An aspartate in a loop just beyond a helix marks this site on the target, a carrier domain-containing protein. Beside it, a second helix presents a hydrophobic face ending in acidic residues.

The target sequence: MSKETFLANFLSVTDFQNPVEVTMDTLLKDLPEWDSLAALGVIIMFDTEYGQTITGDDLSKAKSVGDLYQMLRH

The starting nanobody: EVQLVESGGGLVQAGGSLGLSCSASGLTVSKQNMGWYRQAPGKQREFVARIFRTGFIVYADTVKGRFTISRDNAKNTVYLQMNSLKPEDTAVYYCSSGSVAEGKYWGQGTLVTVSS

Predicted complex (target, then binder):
């Protein structure tokens, strides 16, 4: 799985209105528009793009975008 | 170049219906997450509905059961059917694509006025 593709998918599904640069080191709590709708978008992304079901609890354990990337099954 | 062009806005009485369209060029609506936002005078732009490229749909709580988002891939167009309209639905409605680092693509907006 490409890190670049994951970052692009992440931005697309969180649907932030304002410009933001995101990297694997970016903390979720530092994203100004991170909210429950963005989190739902990420859960949908795992299911529909990567065929993987994750829960809100799984998501709450992640601190960074890179932590989300590491949740992908190989 | 990406362009999103909304149409179908207008004046409608409370309880009425109105259908909005968003014609896209420079992107393929079936391969993008597409959505509708709205902005009432003096308020922040708020989420209304989103259709994910896979077909999954999410609505804002304030519009569930009254609004329906859909798309026509052959026409490269996204729709928002608005039923049981209320004066608080008065806003400029914007079509949008999924976000990138530089922001998101937005249409020019179409004004919907719901009179009591």
């Amino acid at each position: 799985m490409s890190k670049e593709t994951f970052l692009a998918n992440f931005l697309s599904v969180t649907d932030f209105q304002n410009p933001v640069e995101v990297t694997m080191d970016t903390l979720l709590k530092d994203l100004p528009e991170w909210d429950s709708l963005a989190a739902l978008g990420v859960i949908i992304m795992f299911d529909t793009e990567y065929g993987q079901t994750i829960t809100g609890d799984d998501l709450s354990k992640a601190k960074s975008v890179g932590d989300l990337y590491q949740m992908l099954r190989h | 170049e990406v362009q999103l062009v909304e149409s179908g806005g207008g004046l409608v009485q409370a309880g009425g219906s109105l259908g909005l369209s968003c014609s896209a060029s420079g992107l393929t609506v079936s391969k993008q997450n597409m959505g509708w936002y709205r902005q009432a005078p003096g308020k922040q732009r708020e989420f209304v509905a989103r259709i994910f490229r896979t077909g999954f749909i999410v609505y804002a709580d304030t519009v569930k059961g009254r609004f329906t988002i859909s798309r026509d891939n052959a026409k490269n167009t996204v729709y928002l059917q608005m039923n049981s309209l209320k004066p608080e639905d008065t806003a400029v409605y914007y079509c949008s694509s999924g976000s990138v680092a530089e922001g998101k693509y937005w249409g020019q907006g179409t004004l919907v006025t719901v009179s009591s």

Every structure and every judgment of binding here was computed, and none was measured experimentally.

In the starting model, that aspartate, Asp15, formed salt bridges with the binder's Arg50 and Lys104 and a hydrogen bond with its Tyr37. CDR2 lay along the target's Leu40, Ile44 and Thr48, while CDR3 followed the Asp15 loop. Each candidate was built from the best design so far, the reference, and compared with it.

In terms of predicted binding, V100P was a large step backward from the starting design. Val100 in CDR3 had only grazed the target's Leu11, yet the variant could not be placed with confidence. Proline restricts the backbone and removes an amide hydrogen, so it may have distorted the loop.

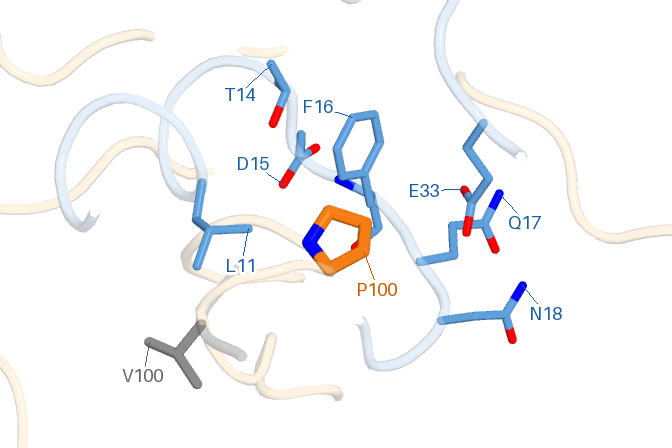
V100P laid onto the earlier pose, with the old side chain gray, the new one orange and target residues, including Leu11, Asp15 and Phe16, blue. The close-ups each come from a single predicted structure, whose polar contacts are dashed; the discussion ignores those that don't recur across predictions.

The R53K variant was predicted to be much the weaker binder. Arg53 in CDR2 had formed a salt bridge with the target's Glu49, and with lysine no reliable pose emerged. Since the charge was kept, arginine's reach or its broad guanidinium group probably mattered.

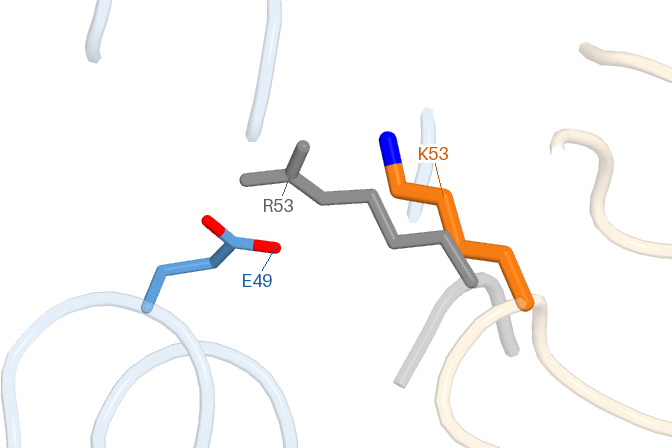
R53K beside the target's Glu49.

Together, F52Y/V100P sharply lowered modelled binding. Phe52 in CDR2 had rested against the target's Val13, Gly41 and Ile44, but the variant had no convincing placement. The proline had done as much alone, so this said little about the tyrosine.

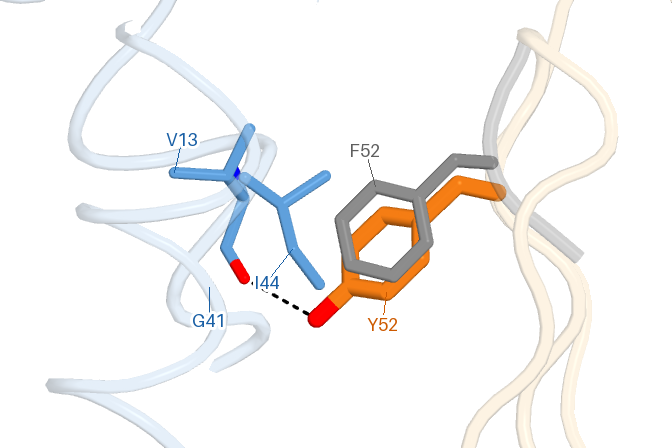
F52Y with the target's Val13, Gly41 and Ile44.

For computed binding, G98S was a step backward. Gly98 in CDR3 had just brushed the target's Ser12 and Asp15, and adding a side chain left the pose uncertain, with no contacts to explain why. The starting design remained the reference.

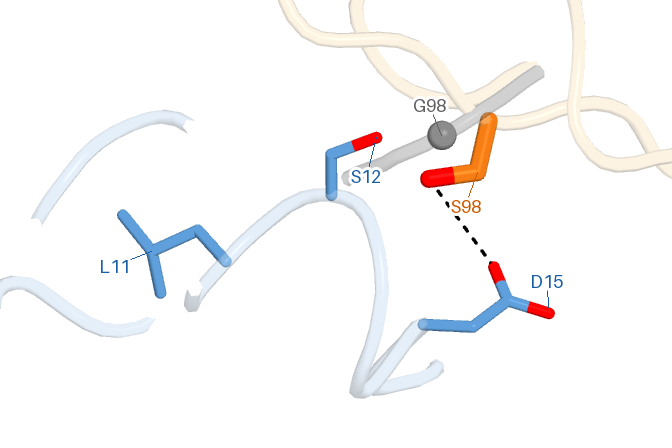
G98S near the target's Leu11, Ser12 and Asp15.

The F52Y/F56I candidate was predicted to be the stronger binder and became the reference. Tyr52 still lay against the target's Val13 and Ile44, losing Gly41 but adding a hydrogen bond to the Val13 backbone, while Ile56 kept the phenylalanine's contact with Ile44. The binder's Arg50 and Ala101 lost hydrogen bonds to the target backbone at Val13 and Val20, respectively. The new hydroxyl is a plausible source of the gain, but neither replacement was tested alone.

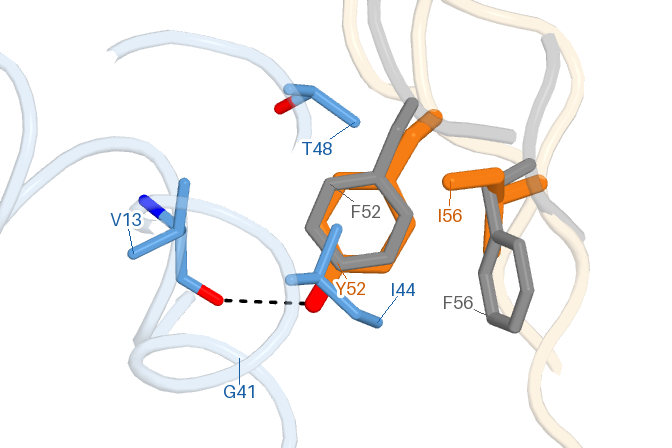
F52Y/F56I with the target's Val13, Gly41, Ile44 and Thr48.

T54S then raised predicted binding greatly and was carried forward. Both threonine and serine at this CDR2 position sat against the target's Thr48, so the contacts do not explain the gain. Shedding a methyl group may have let the turn settle more comfortably.

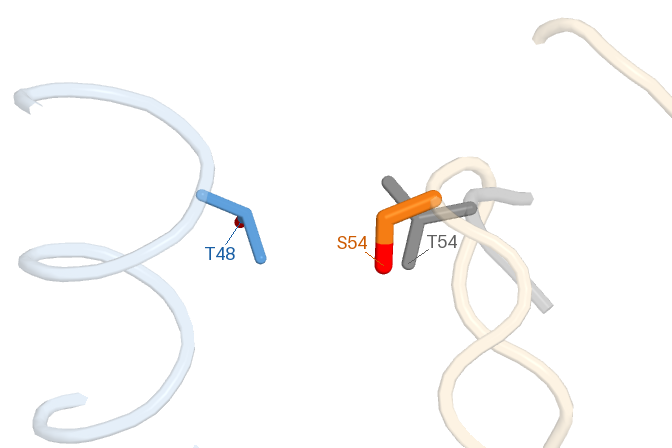
T54S beside the target's Thr48.

In modelled binding, Y52N fell far behind the new reference. It removed the ring that had covered the target's Val13 and Ile44 and the hydroxyl that had reached the Val13 backbone, and no dependable pose remained. Asparagine can form hydrogen bonds, but is probably too short and polar for this patch.

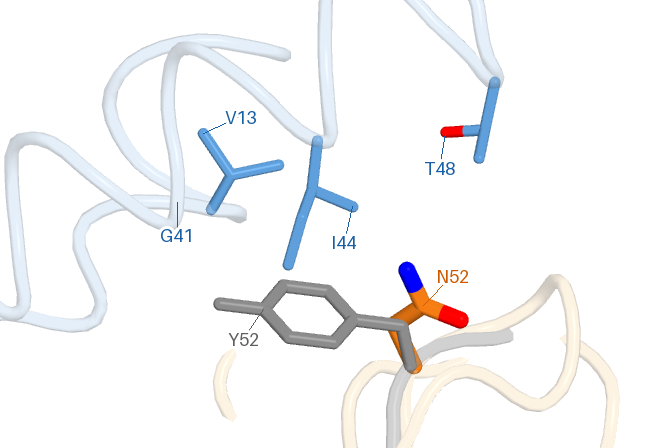
Y52N laid onto the earlier pose, with the target's Val13, Gly41, Ile44 and Thr48.

The Y52T/G98A variant was expected to bind far more weakly, and its position on the target was unresolved. Threonine could hardly span the target's Val13 and Ile44 as tyrosine had, while alanine added bulk where glycine had skimmed Asp15. Losing the ring is the likelier cause, though the effects were not separated.

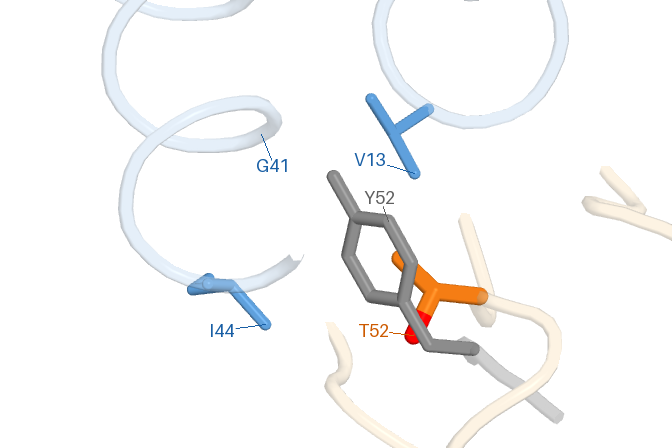
Y52T with the target's Val13, Gly41 and Ile44.

Next, S99Q lowered computed binding. Ser99 in CDR3 had nestled against the target's Asp15 and hydrogen-bonded to the Phe16 backbone. Glutamine gave up both for a contact with the target's Leu11, suggesting that a short hydroxyl side chain fits this loop better than a long amide.

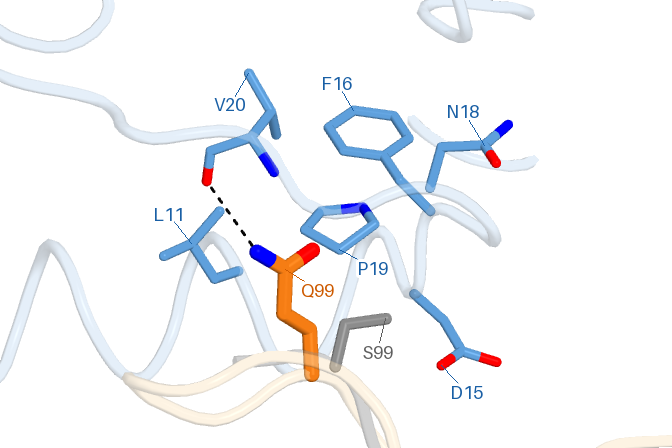
S99Q among target residues including Leu11, Asp15 and Phe16.

For predicted affinity, V58G/A101P was a major setback. The binder's Val58 had leaned on the target's Leu40, and its Ala101 had lightly touched Leu11; the variant found no credible pose. Glycine removes hydrophobic surface from CDR2 and proline constrains CDR3, and either could have been responsible.

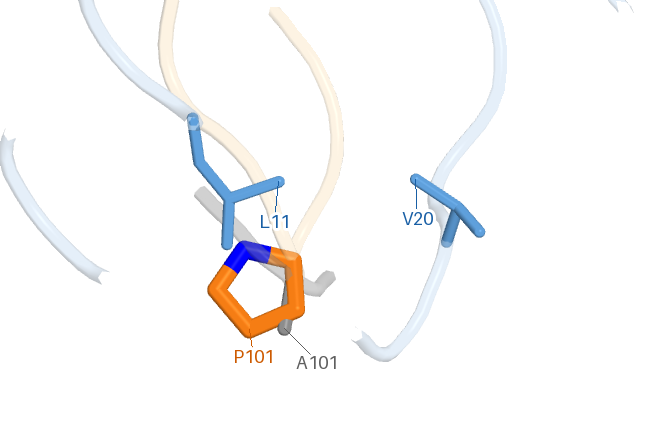
A101P near the target's Leu11 and Val20.

The R53V candidate was modelled as a far weaker binder. Valine lost the salt bridge to the target's Glu49 and found no lasting partner. The binder's Ser54 and Ser99 also stopped packing against Thr48 and Asp15, respectively, and new CDR3 contacts with the target's Leu11, Ser12 and Pro19 did not compensate. Taken with the lysine result, this pointed to a need for arginine itself.

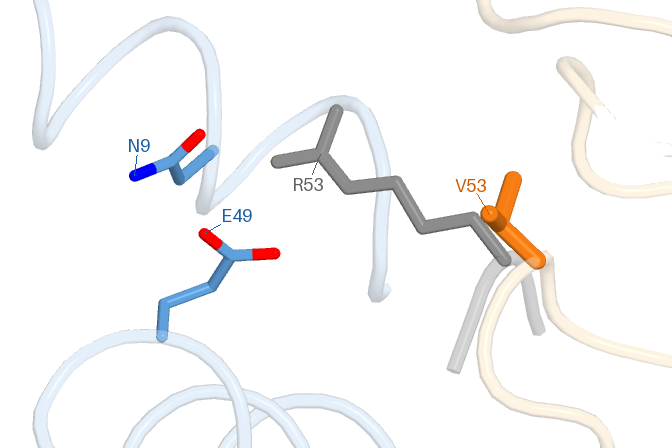
R53V with the target's Asn9 and Glu49.

G98S, now made on the F52Y/T54S/F56I reference, raised predicted binding and was kept. Where glycine had scarcely met the target's Asp15, serine settled against its Ser12. The same replacement had hurt the starting design, so the remodelled CDR2 may have seated the binder in a way that accommodated it.

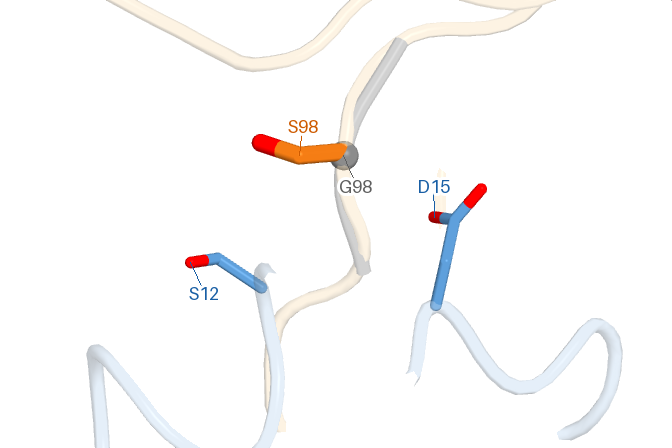
G98S beside the target's Ser12 and Asp15.

In computed binding, Y52I/S99V was a long step back, and the complex could not be modelled confidently. In the new reference, the binder's Ser99 had hydrogen-bonded to the target's Asp15 through both backbone and side chain, and to the Phe16 backbone. Valine removed that serine's hydroxyl, while isoleucine removed the tyrosine ring and its bond to the target's Val13. Either loss might have sufficed.

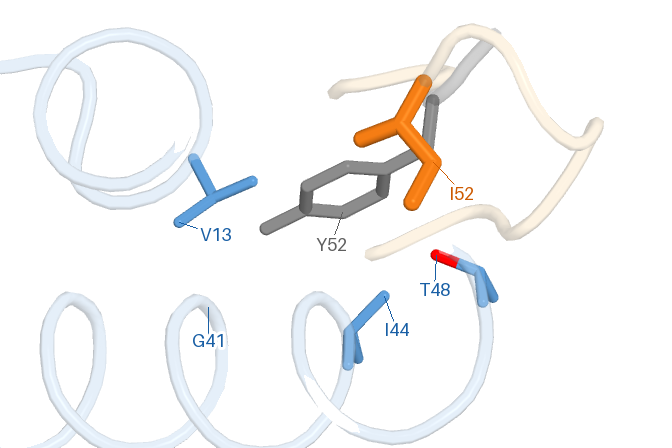
Y52I laid onto the earlier pose, with the target's Val13, Gly41, Ile44 and Thr48.

The V100I variant was predicted to be the weaker binder. Valine had made only glancing contact with the target's Leu11, whereas isoleucine packed against Ala8 and Asn9, and the binder's Ser98 gained a backbone hydrogen bond to the target's Ser12. Neighbouring Ser99, however, lost its hold on Asp15, apparently a poor exchange.

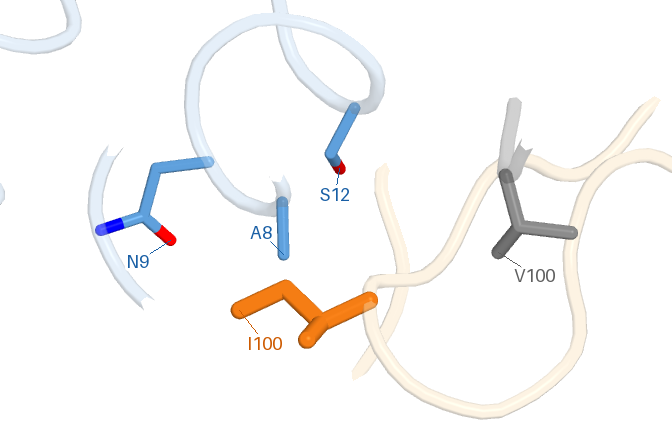
V100I with the old binder laid onto the new pose, near the target's Ala8, Asn9 and Ser12.

E102L lowered modelled binding steeply. Glu102 in CDR3 had been at the very edge of the target's Pro19, and leucine made no stable contact. The binder's Val100 picked up the target's Ala8, but its Ile56 left Thr48 and its Ser99 lost the hydrogen bonds to Asp15. The damage seemed indirect, perhaps through loop shape.

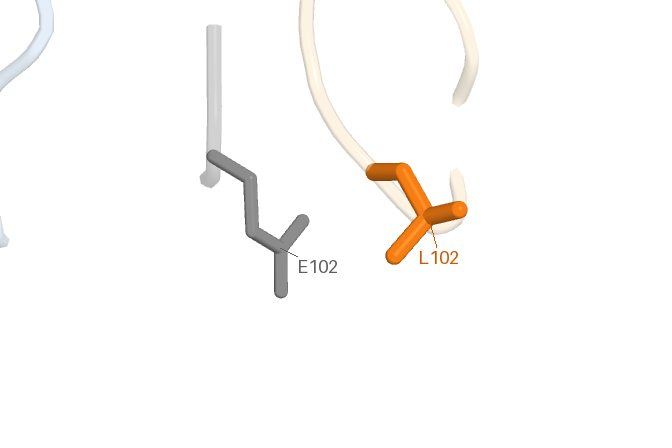
E102L with the old binder laid onto the new pose and no target residue close enough to draw.

In terms of expected binding, N33D/V58L was a substantial retreat. In CDR1, Asp33 hydrogen-bonded to the side chain of the target's Ser12, whose backbone asparagine had held, and the binder's Arg53 also reached that serine. Leu58 kept the target's Leu40 and added Leu37. A negative charge near an acidic site may have outweighed these additions, but neither replacement was isolated.

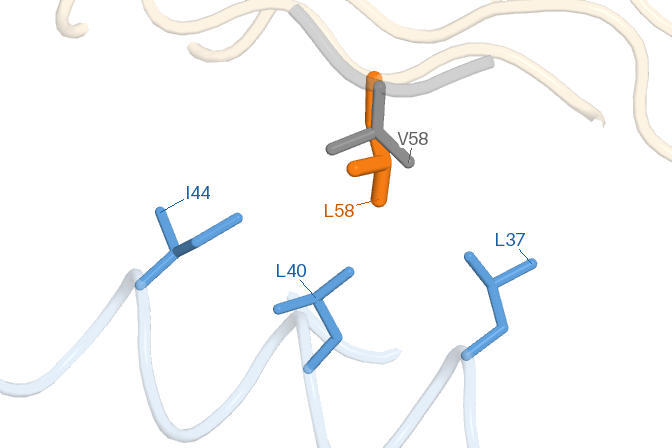
V58L with the target's Leu37, Leu40 and Ile44.

The K104G candidate was computed to bind much more weakly and had no trustworthy pose. Glycine removed the CDR3 salt bridge to the target's Asp15 and may also have loosened the loop. The binder's Arg50 apparently could not make up for it.

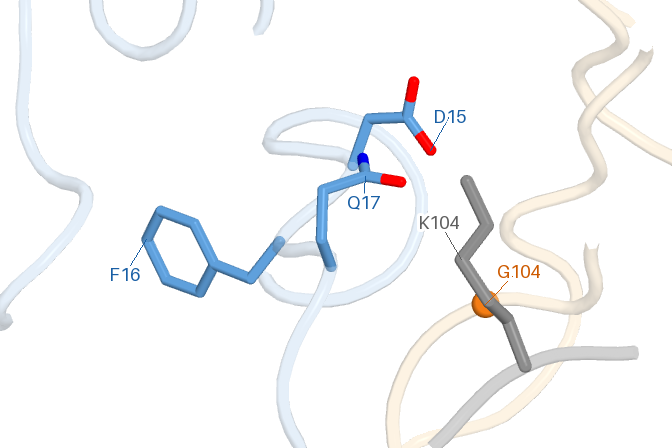
K104G with the target's Asp15, Phe16 and Gln17.

Here I56K/S99L lowered predicted binding. Lys56 preserved the packing against the target's Ile44 and Thr48 and added a salt bridge to Asp47, but Leu99 abandoned Asp15 and Phe16 and merely grazed Ser12. The binder's Ser98 gained a hydrogen bond to Asp15, and its Val100 reached Ala8. Given S99Q, losing the serine was the likelier cause, leaving the lysine's own value unknown.

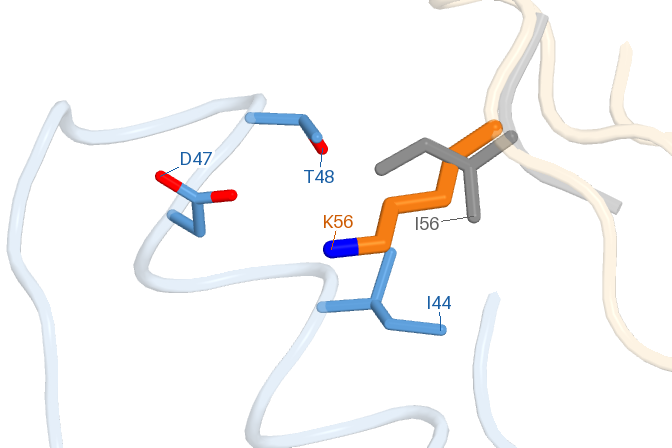
I56K with the target's Ile44, Asp47 and Thr48.

The best design overall therefore carried F52Y/T54S/F56I/G98S. It had a confidently modelled interface and was predicted to bind far better than the starting nanobody.

Its sequence: EVQLVESGGGLVQAGGSLGLSCSASGLTVSKQNMGWYRQAPGKQREFVARIYRSGIIVYADTVKGRFTISRDNAKNTVYLQMNSLKPEDTAVYYCSSSSVAEGKYWGQGTLVTVSS

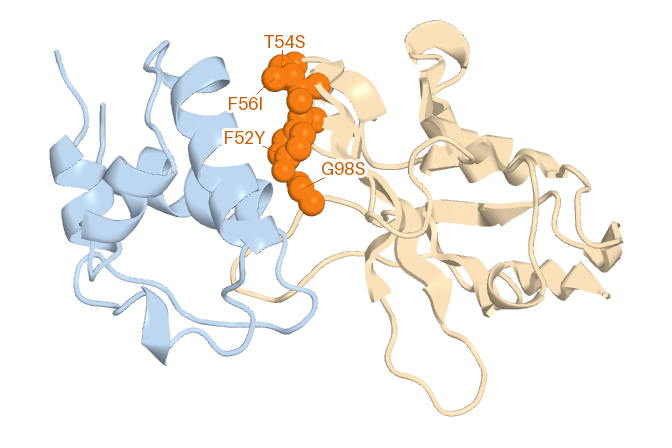
The whole final complex, with the target pale blue, the binder pale orange and the side chains that differ from the start as orange spheres.

The predictions favored a binder that surrounds the target's Asp15 with positive charge from Arg50 and Lys104 and hydrogen bonds from Tyr37 and a small Ser99. Along the hydrophobic helix, they favored an aromatic residue at binder position 52, with tyrosine also reaching the target's Val13 backbone, and aliphatic Ile56 and Val58 over the target's Ile44 and Leu40. Near that helix's end, serine at 54 suited the target's Thr48, and arginine at 53 suited its Glu49. The binder's Asn33 and Ser98 met the target's Ser12, though Ser98 helped only after CDR2 had changed. Framework contacts, from Phe47 to the target's Leu37 and from Arg45 and Trp106 to its Gln17, completed the interface but went untested.

The predictions disfavored losing the ring at binder position 52, replacing Arg53 even with lysine, removing Lys104 or enlarging Ser99. They also argued against proline or extra bulk at 100 and leucine at 102, although the original residues there hardly touched the target. New peripheral contacts never made up for loosening Ser99's modelled hold on the target's Asp15.